# A nanobody against a Lactobacillales acylphosphatase

The site on this acylphosphatase from Lactobacillales posed a mixed chemical problem. It joined glycine-rich loops to a helix bearing aromatic, polar and charged side chains, so a binder had to cover nonpolar surface without stranding groups that need water or a hydrogen bond. All structures and binding outcomes described here were computed, not measured.

Target sequence: MKHLSINVDGLVQGVGFRYSTLQVAVELGVTGTVRNELDGSVSIEAEAPQKELYIFLNRVKSSPSPFGKVRKLDYTFSDDLQHYKKFTVIG

Starting nanobody (VHH) sequence: EVQLVESGGGLVQAGGSLRLFCAASGFTVSSYEMAWLRQAPGKRREWVALINPKGDTYYADSVKDRFTISRDNAKNTVSLQMNSLKPEDTAIYFCARLRGGTVDLWGQGTQVTVSS

Computed backbone of the complex, before any changes:
């Protein structure tokens, strides 16, 4: 189990990005959160085995919504688990 | 009581056209991101088109230049004009409201069948 933090810039708000991220997370068994940030970016916190997290990261990088465009993606892995029970859209 | 009701589906020959309608009650469509999604047998539900409160429209690549999403604020409806239909457009089409980053309201769907 690893923790993955992602920040995504681009055309990522108002285009179904958070909903589509939730669907990918459910498909992969990833728990965590996704939120819009005031600066127009989207922040994701994700927890799963590292293999599933790399699959999830790649899906996010390619934009899970066909309406979105990812211009920049920053990410960090850590072992500091929050123990999320499900994947939730929180803002 | 909020709801979405789709209509306008049916059987059409390839190359033909259909217009789908989504009637909303209990809320104003122009206040939300509204979308059409579709689900073909054995496949996942996929995005087709989206219109936001500002009126910006977005389309999946597979329908771009053939489908047009529009909104009639006076009738409180969202519609999808579908031209140059192909057999691969065959699916149940769903109208959806997005709220707080998720789809919180679905219609029951309307079947579109495109025969060759």
């Amino acid at each position: 189990m690893k923790h993955l933090s992602i920040n995504v810039d681009g055309l990522v708000q108002g285009v179904g990005f958070r909903y589509s991220t939730l669907q990918v997370a459910v498909e992969l068994g990833v728990t965590g959160t996704v939120r819009n940030e005031l600066d127009g970016s989207v922040s994701i916190e994700a927890e799963a085995p590292q293999k599933e997290l790399y699959i999830f990261l790649n899906r996010v990088k390619s934009s899970p919504s066909p309406f979105g465009k990812v211009r920049k993606l920053d990410y960090t892995f850590s072992d500091d688990l929050q123990h999320y029970k499900k994947f939730t859209v929180i803002g | 009581e909020v709801q979405l009701v789709e209509s306008g589906g049916g059987l059409v020959q390839a190359g033909g056209s259909l217009r789908l309608f989504c009637a909303a009650s209990g809320f104003t469509v122009s206040s939300y991101e509204m979308a059409w999604l579709r689900q073909a047998p054995g496949k996942r539900r996929e995005w087709v088109a989206l219109i936001n409160p500002k009126g910006d429209t977005y389309y999946a690549d597979s329908v771009k230049d053939r489908f047009t999403i529009s909104r009639d604020n006076a009738k409180n409806t969202v519609s999808l004009q579908m031209n140059s239909l192909k057999p691969e457009d065959t699916a149940i089409y769903f109208c959806a409201r997005l709220r707080g980053g998720t789809v919180d309201l679905w219609g029951q769907g309307t079947q579109v069948t495109v025969s060759s």

Residues were numbered sequentially along each chain, without an antibody numbering scheme. In the starting model, the binder's framework Trp47 lay against target Gly16, Tyr19, Pro66 and Phe67 and hydrogen-bonded to Ser20. Binder Arg44 formed a salt bridge with target Glu27, although it also sat near the like-charged target Arg59. Each variant was built on, and compared with, the best design up to that point, called the baseline.

## The target's Val15–Phe67 patch and its surroundings

The first variant had phenylalanine in place of Leu50 and glutamate in place of Tyr59, both in the binder's CDR2. Leu50 had rested against target Val15 and Phe67, while Tyr59 only grazed Phe67. The pair was predicted to be highly detrimental to binding, and no reliable complex emerged. A rigid ring may have crowded the patch, or a carboxylate may have been unwelcome beside it.

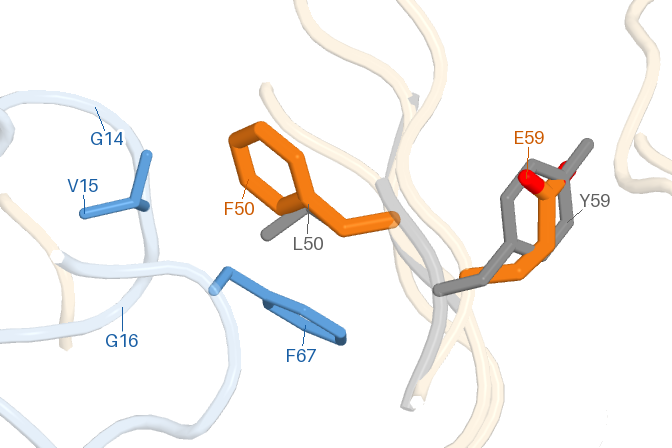
Phenylalanine at 50 and glutamate at 59 overlaid on the earlier pose near target Val15 and Phe67, with old side chains gray, new ones orange and target residues blue. Dashes in these pictures mark polar contacts in a single prediction; the description keeps to bonds found in a majority of the models.

Next came proline in place of Glu33 in CDR1, isoleucine in place of Tyr59, and alanine in place of Thr102 in CDR3. Glu33 had lain against target Gly14, and Thr102 had brushed Tyr19 and Leu22. The computed binding call was much weaker than the baseline, with no dependable placement. Proline removes a backbone hydrogen-bond donor and could have distorted CDR1, but it was not tested alone.

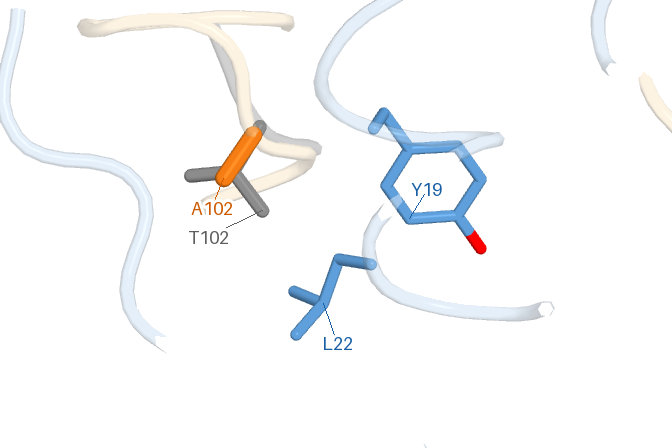
Alanine in place of Thr102, with target Tyr19 and Leu22.

Another variant carried tryptophan in place of Tyr58, methionine in place of Gly101 and glutamine in place of Thr102. Tyr58 had covered target Val15 and Phe67, Gly101 had made a backbone-to-backbone hydrogen bond with Tyr19, and Thr102 had made only light contact. In silico, affinity declined sharply and the binding geometry became uncertain. All three substitutions added bulk, so crowding was plausible.

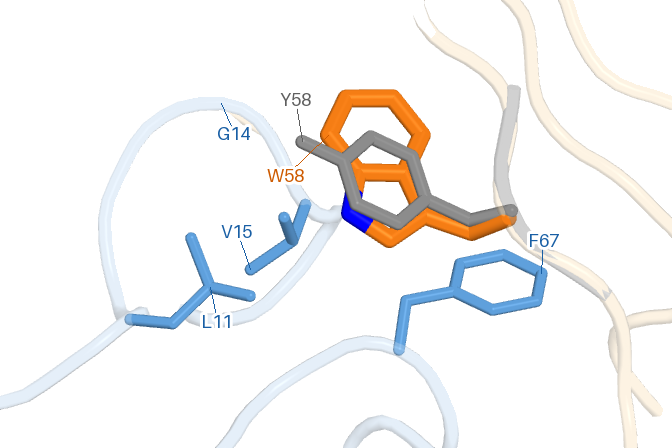
Tryptophan in place of Tyr58, overlaid on the earlier pose beside target Leu11, Val15 and Phe67.

Asparagine in place of Glu33 was then paired with tryptophan in place of Thr102, altering the residues beside target Gly14 and beside Tyr19 and Leu22, respectively. Predicted affinity fell steeply, and the binder could not be placed reliably. Either the shorter, neutral residue at 33 or the large indole at 102 could have been responsible.

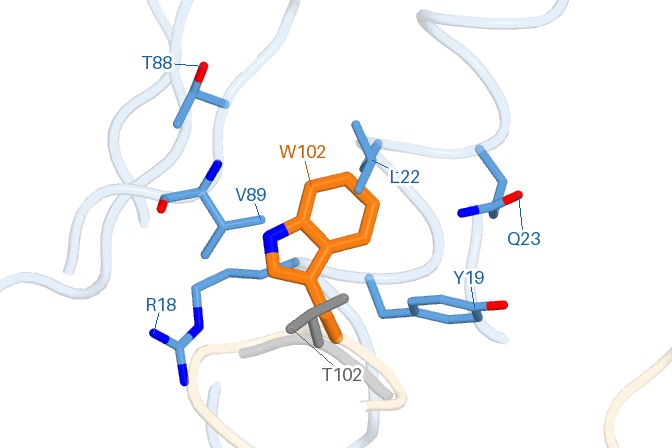
Tryptophan in place of Thr102, overlaid on the earlier pose near target Tyr19, Leu22 and Val89.

Leucine in place of Tyr58 changed only the side chain lying over target Val15 and Phe67. Its modelled affinity came out far behind the baseline, without a trustworthy complex. Leucine is hydrophobic but lacks a flat face, which suggested that shape mattered here.

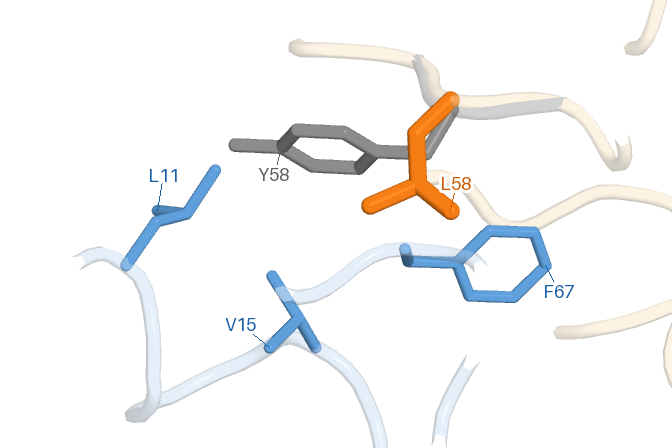
Leucine in place of Tyr58, overlaid on the earlier pose with target Leu11, Val15 and Phe67.

Phenylalanine in place of Tyr58 was tried against the same two target residues. Predicted affinity turned out higher, and this variant became the baseline. The ring still covered Val15 and Phe67, so the contacts alone did not explain the gain. Removing the hydroxyl may have spared the cost of taking a polar group out of water beside a nonpolar patch.

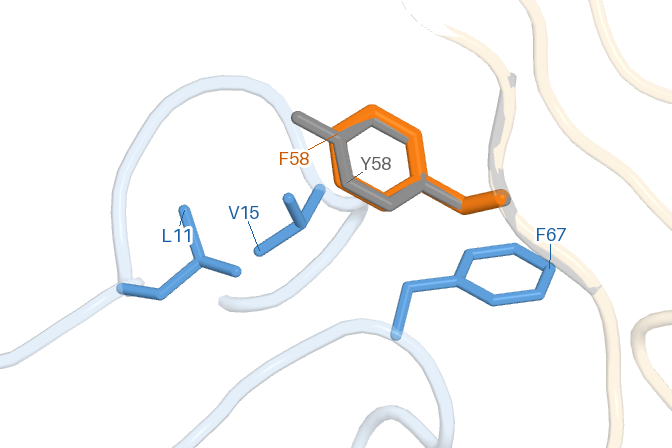
Phenylalanine in place of Tyr58, with target Leu11, Val15 and Phe67.

## The target's Tyr19 and Val89

Histidine in place of Glu33, leucine in place of Thr102 and phenylalanine in place of Val103 were introduced together. In the new baseline, the old residues touched target Gly14, Val89 and Tyr19, respectively. The combination was predicted to harm binding severely and gave no credible pose. One of the new rings may have fitted poorly.

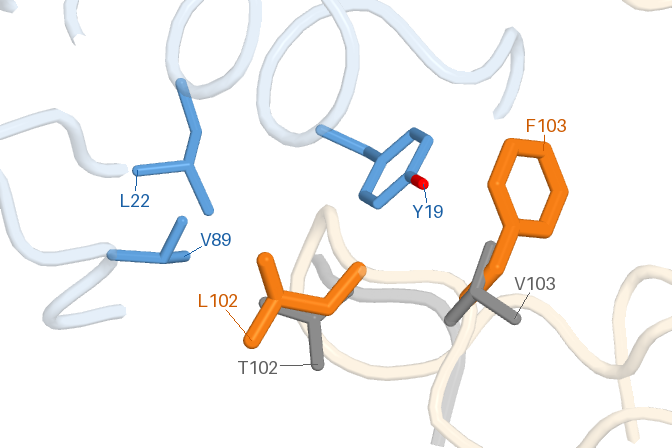
Leucine at 102 and phenylalanine at 103, overlaid on the earlier pose with target Tyr19, Leu22 and Val89.

Leucine in place of Thr102 was also combined with glutamate in place of Gly100 and methionine in place of Val103. Gly100 had skimmed target Arg18 and Val89, while Thr102 met Val89 and Val103 met Tyr19. The computed call improved on the baseline, and all three substitutions were carried forward. Leu102 and Met103 kept the same partners, perhaps covering them better with longer nonpolar side chains. Glu100 might have complemented the charge of Arg18, but it touched only lightly and formed no salt bridge. None could be credited alone, although leucine at 102 was evidently compatible with the modelled interface.

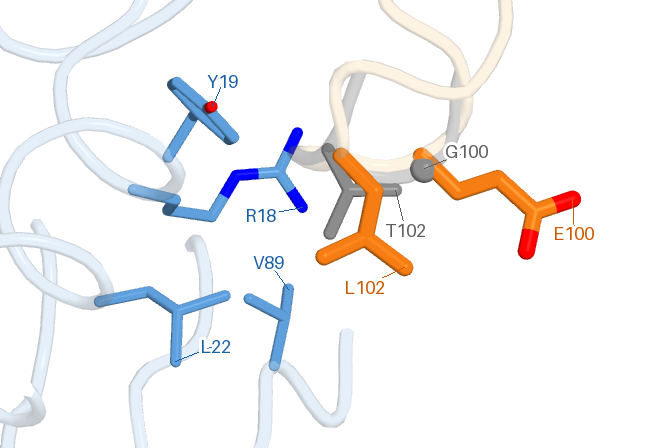
Leucine at 102 and glutamate at 100, with target Arg18, Tyr19, Leu22 and Val89.

## The face around target Phe67

Phenylalanine in place of Tyr59 removed the hydroxyl from a binder residue that only grazed target Phe67. In silico, affinity was about on par with the baseline, which was retained. Phe59 made the same marginal contact, suggesting that the hydroxyl mattered little at this edge.

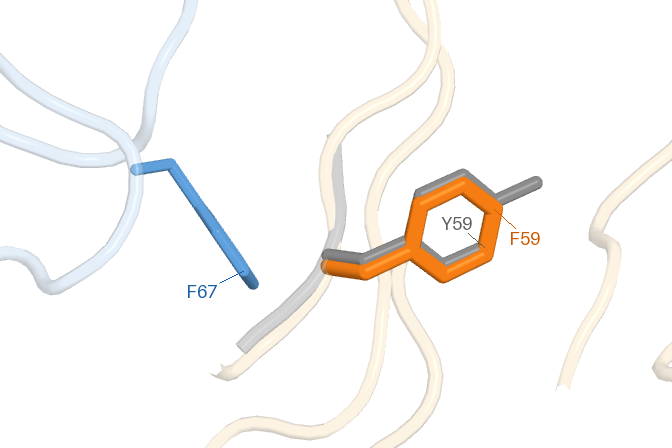
Phenylalanine in place of Tyr59, with target Phe67.

Leucine in place of Phe58 replaced a ring that now reached target Leu11 as well as Val15 and Phe67. Predicted affinity dropped heavily, and no reliable pose remained. As with the earlier leucine, the likely cause was the loss of a broad aromatic face.

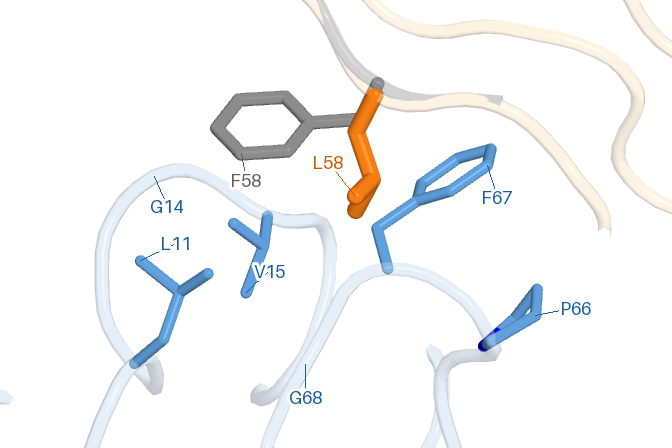
Leucine in place of Phe58, overlaid on the earlier pose near target Leu11, Val15 and Phe67.

One position along, leucine in place of Tyr59 exchanged the ring at the fringe of target Phe67 for an aliphatic group. Modelled affinity came out roughly even, and tyrosine stayed. Leu59 also just brushed Phe67, so this peripheral position did not appear to need a ring.

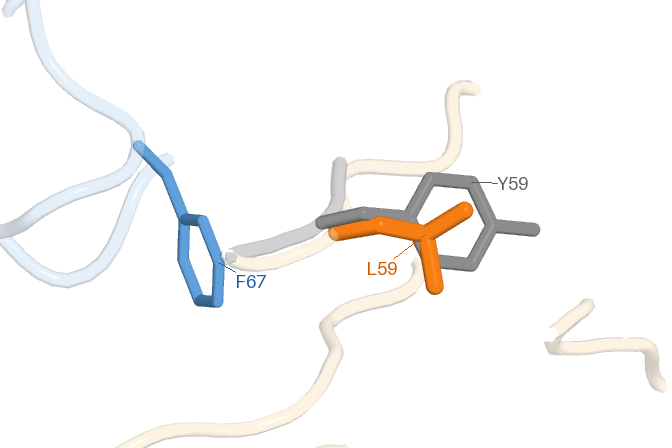
Leucine in place of Tyr59, with target Phe67.

Valine in place of Phe58 shortened the side chain facing target Leu11, Val15 and Phe67. Predicted affinity turned out far lower, with no dependable complex. A short, branched group probably could not span the patch.

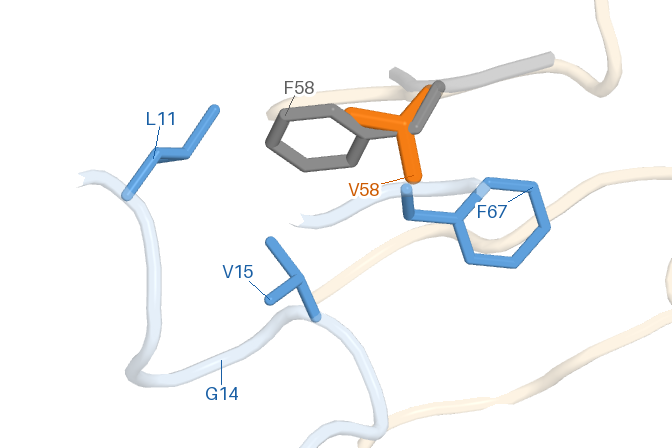
Valine in place of Phe58, with target Leu11, Val15 and Phe67.

Methionine was then put in place of both Leu50 and Leu98. Leu50 had lain against target Val15 and Phe67, whereas Leu98, in CDR3, had scarcely reached Gly16 and Tyr19. The pair was predicted to benefit binding, and both substitutions entered the baseline. Met50 kept the same partners, while Met98 now packed against Tyr19. Methionine's longer, unbranched chain plausibly closed a gap there, though this variant could not apportion the gain.

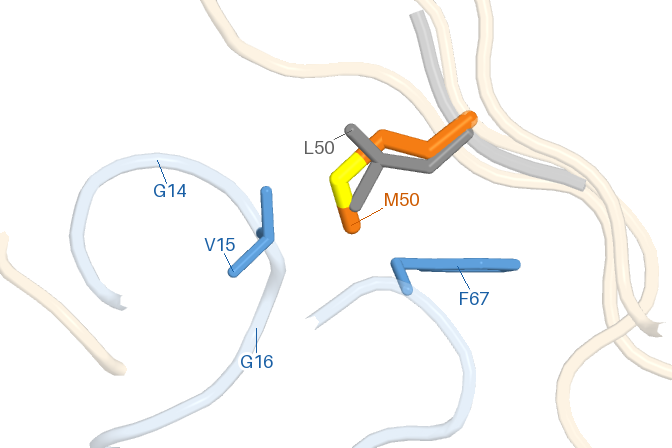
Methionine in place of Leu50, with target Gly14, Val15, Gly16 and Phe67.

## The binder's CDR3 loop

Isoleucine in place of Leu102 and tyrosine in place of Met103 altered the contacts with target Val89 and Tyr19, respectively. The computed call weakened greatly, and the complex was no longer well defined. Both variants with a ring at 103 had now fared badly, hinting at limited room, but each carried other substitutions.

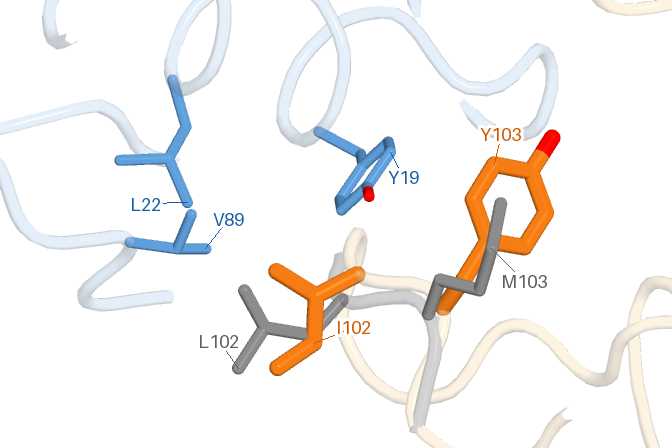
Isoleucine at 102 and tyrosine at 103, overlaid on the earlier pose with target Tyr19, Leu22 and Val89.

Lysine in place of Tyr59, alanine in place of Gly101 and valine in place of Leu102 were tried together. The old residues had grazed target Phe67, hydrogen-bonded to the Tyr19 backbone and covered Val89, respectively. In silico, affinity declined markedly. Lys59 still skimmed Phe67, but Ala101 lay against Arg18 and Val89 without the backbone hydrogen bond, and Val102 left Val89 and only brushed Tyr19. The added methyl at 101 or the shorter side chain at 102 may have shifted the loop.

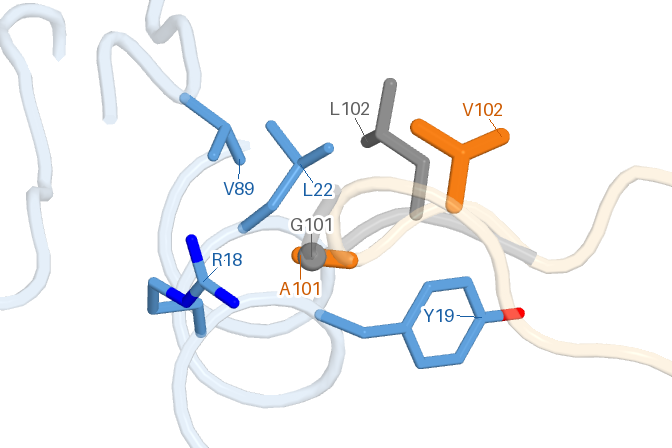
Alanine at 101 and valine at 102, with target Arg18, Tyr19, Leu22 and Val89.

Isoleucine in place of Leu102, the residue against target Val89, was then examined alone. Predicted affinity fell, though less than when tyrosine at 103 accompanied it, which implicated that tyrosine in the larger loss. Ile102 still met Val89, so the contacts did not explain the decline. Branching closer to the backbone may have given a poorer fit.

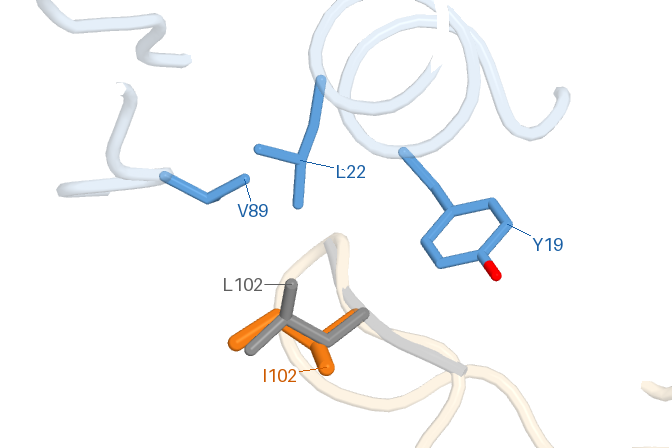
Isoleucine in place of Leu102, with target Tyr19, Leu22 and Val89.

Leucine in place of Met98 restored the original residue where methionine had leaned on target Tyr19. Modelled affinity came out behind the baseline. Leu98 lost Tyr19 and made only a glancing contact with Gly16. This isolated a contribution from Met98, probably through its reach to the aromatic ring, while leaving the value of Met50 unresolved.

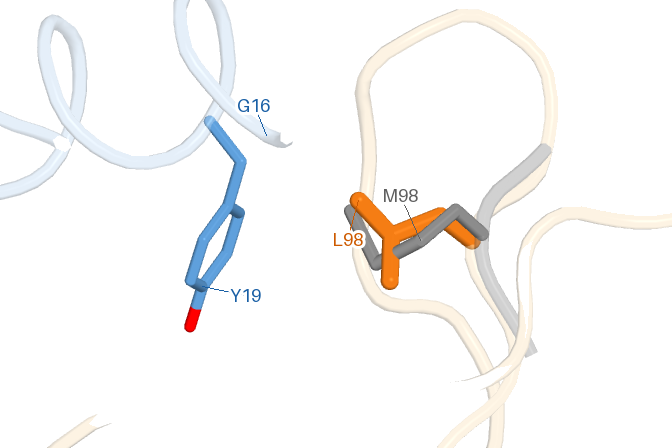
Leucine in place of Met98, with target Gly16 and Tyr19.

Aspartate in place of Tyr59 and lysine in place of Leu102 put charges where the binder had grazed target Phe67 and covered Val89. Predicted affinity turned out much lower. Both contacts persisted, so the cost may have come from holding charged groups beside nonpolar side chains, with the share of each unknown.

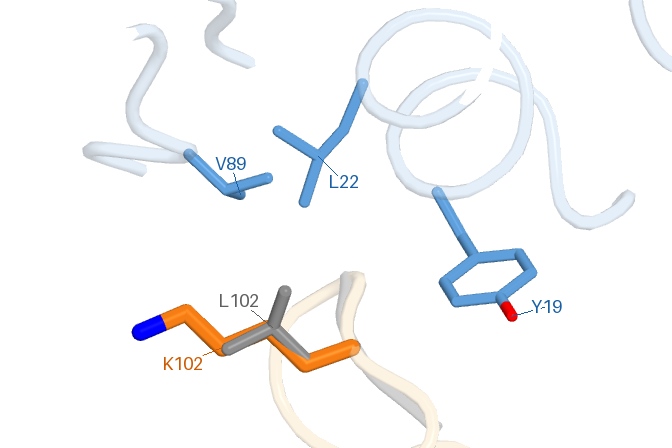
Lysine in place of Leu102, with target Tyr19, Leu22 and Val89.

Arginine in place of Gly101 altered the residue hydrogen-bonded to the target's Tyr19 backbone. It was predicted to be strongly detrimental, and no reliable pose was found. Repulsion from target Arg18 was possible, but the variants with neutral alanine or methionine here had also done poorly. A shortage of room, or a need for glycine's backbone flexibility, would fit all three.

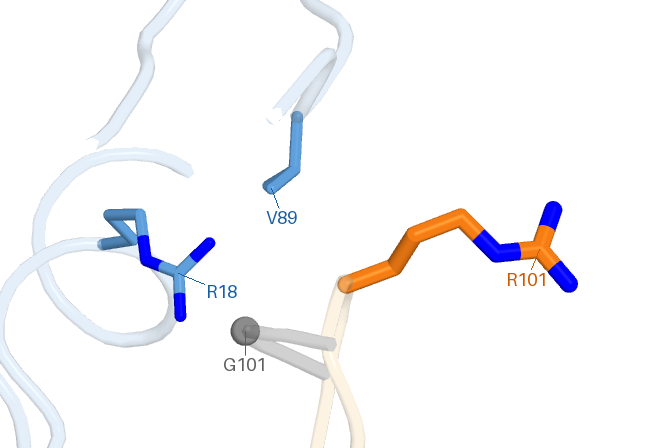
Arginine in place of Gly101, overlaid on the earlier pose with target Arg18 and Val89.

## What the target wanted from a binder

The best design was the baseline carrying Met50, Phe58, Met98, Glu100, Leu102 and Met103. It was predicted to bind far better than the starting nanobody, and its interface was modelled with confidence.

Final sequence: EVQLVESGGGLVQAGGSLRLFCAASGFTVSSYEMAWLRQAPGKRREWVAMINPKGDTFYADSVKDRFTISRDNAKNTVSLQMNSLKPEDTAIYFCARMREGLMDLWGQGTQVTVSS

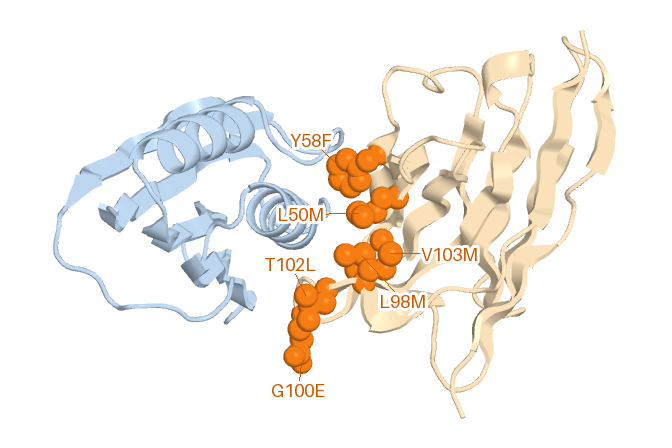
The whole final complex, with the target pale blue, the binder pale orange and side chains that differ from the start as orange spheres.

The predictions favored nonpolar coverage with closely matched shapes. Target Val15 and Phe67 were best served by phenylalanine at binder position 58, alongside methionine or leucine at 50. Target Tyr19 was met by flexible methionines at 98 and 103 and by the backbone of Gly101, while Val89 preferred leucine to isoleucine at 102. Only the choices at 58, 98, 101 and 102 were supported by single substitutions.

The framework's Trp47, with its broad packing and hydrogen bond to target Ser20, and Arg44, with its salt bridge to Glu27, were never varied. Binder Glu33 remained against target Gly14, and its replacements appeared only in unfavorable combinations. Peripheral position 59 tolerated phenylalanine or leucine without gain.

The predictions argued most clearly against leucine or valine at 58 and arginine at 101. More tentatively, because the evidence came from combined substitutions, they disfavored other side chains at 101, rings at 50 or 103, tryptophan at 58 or 102, and charges at 59 or 102.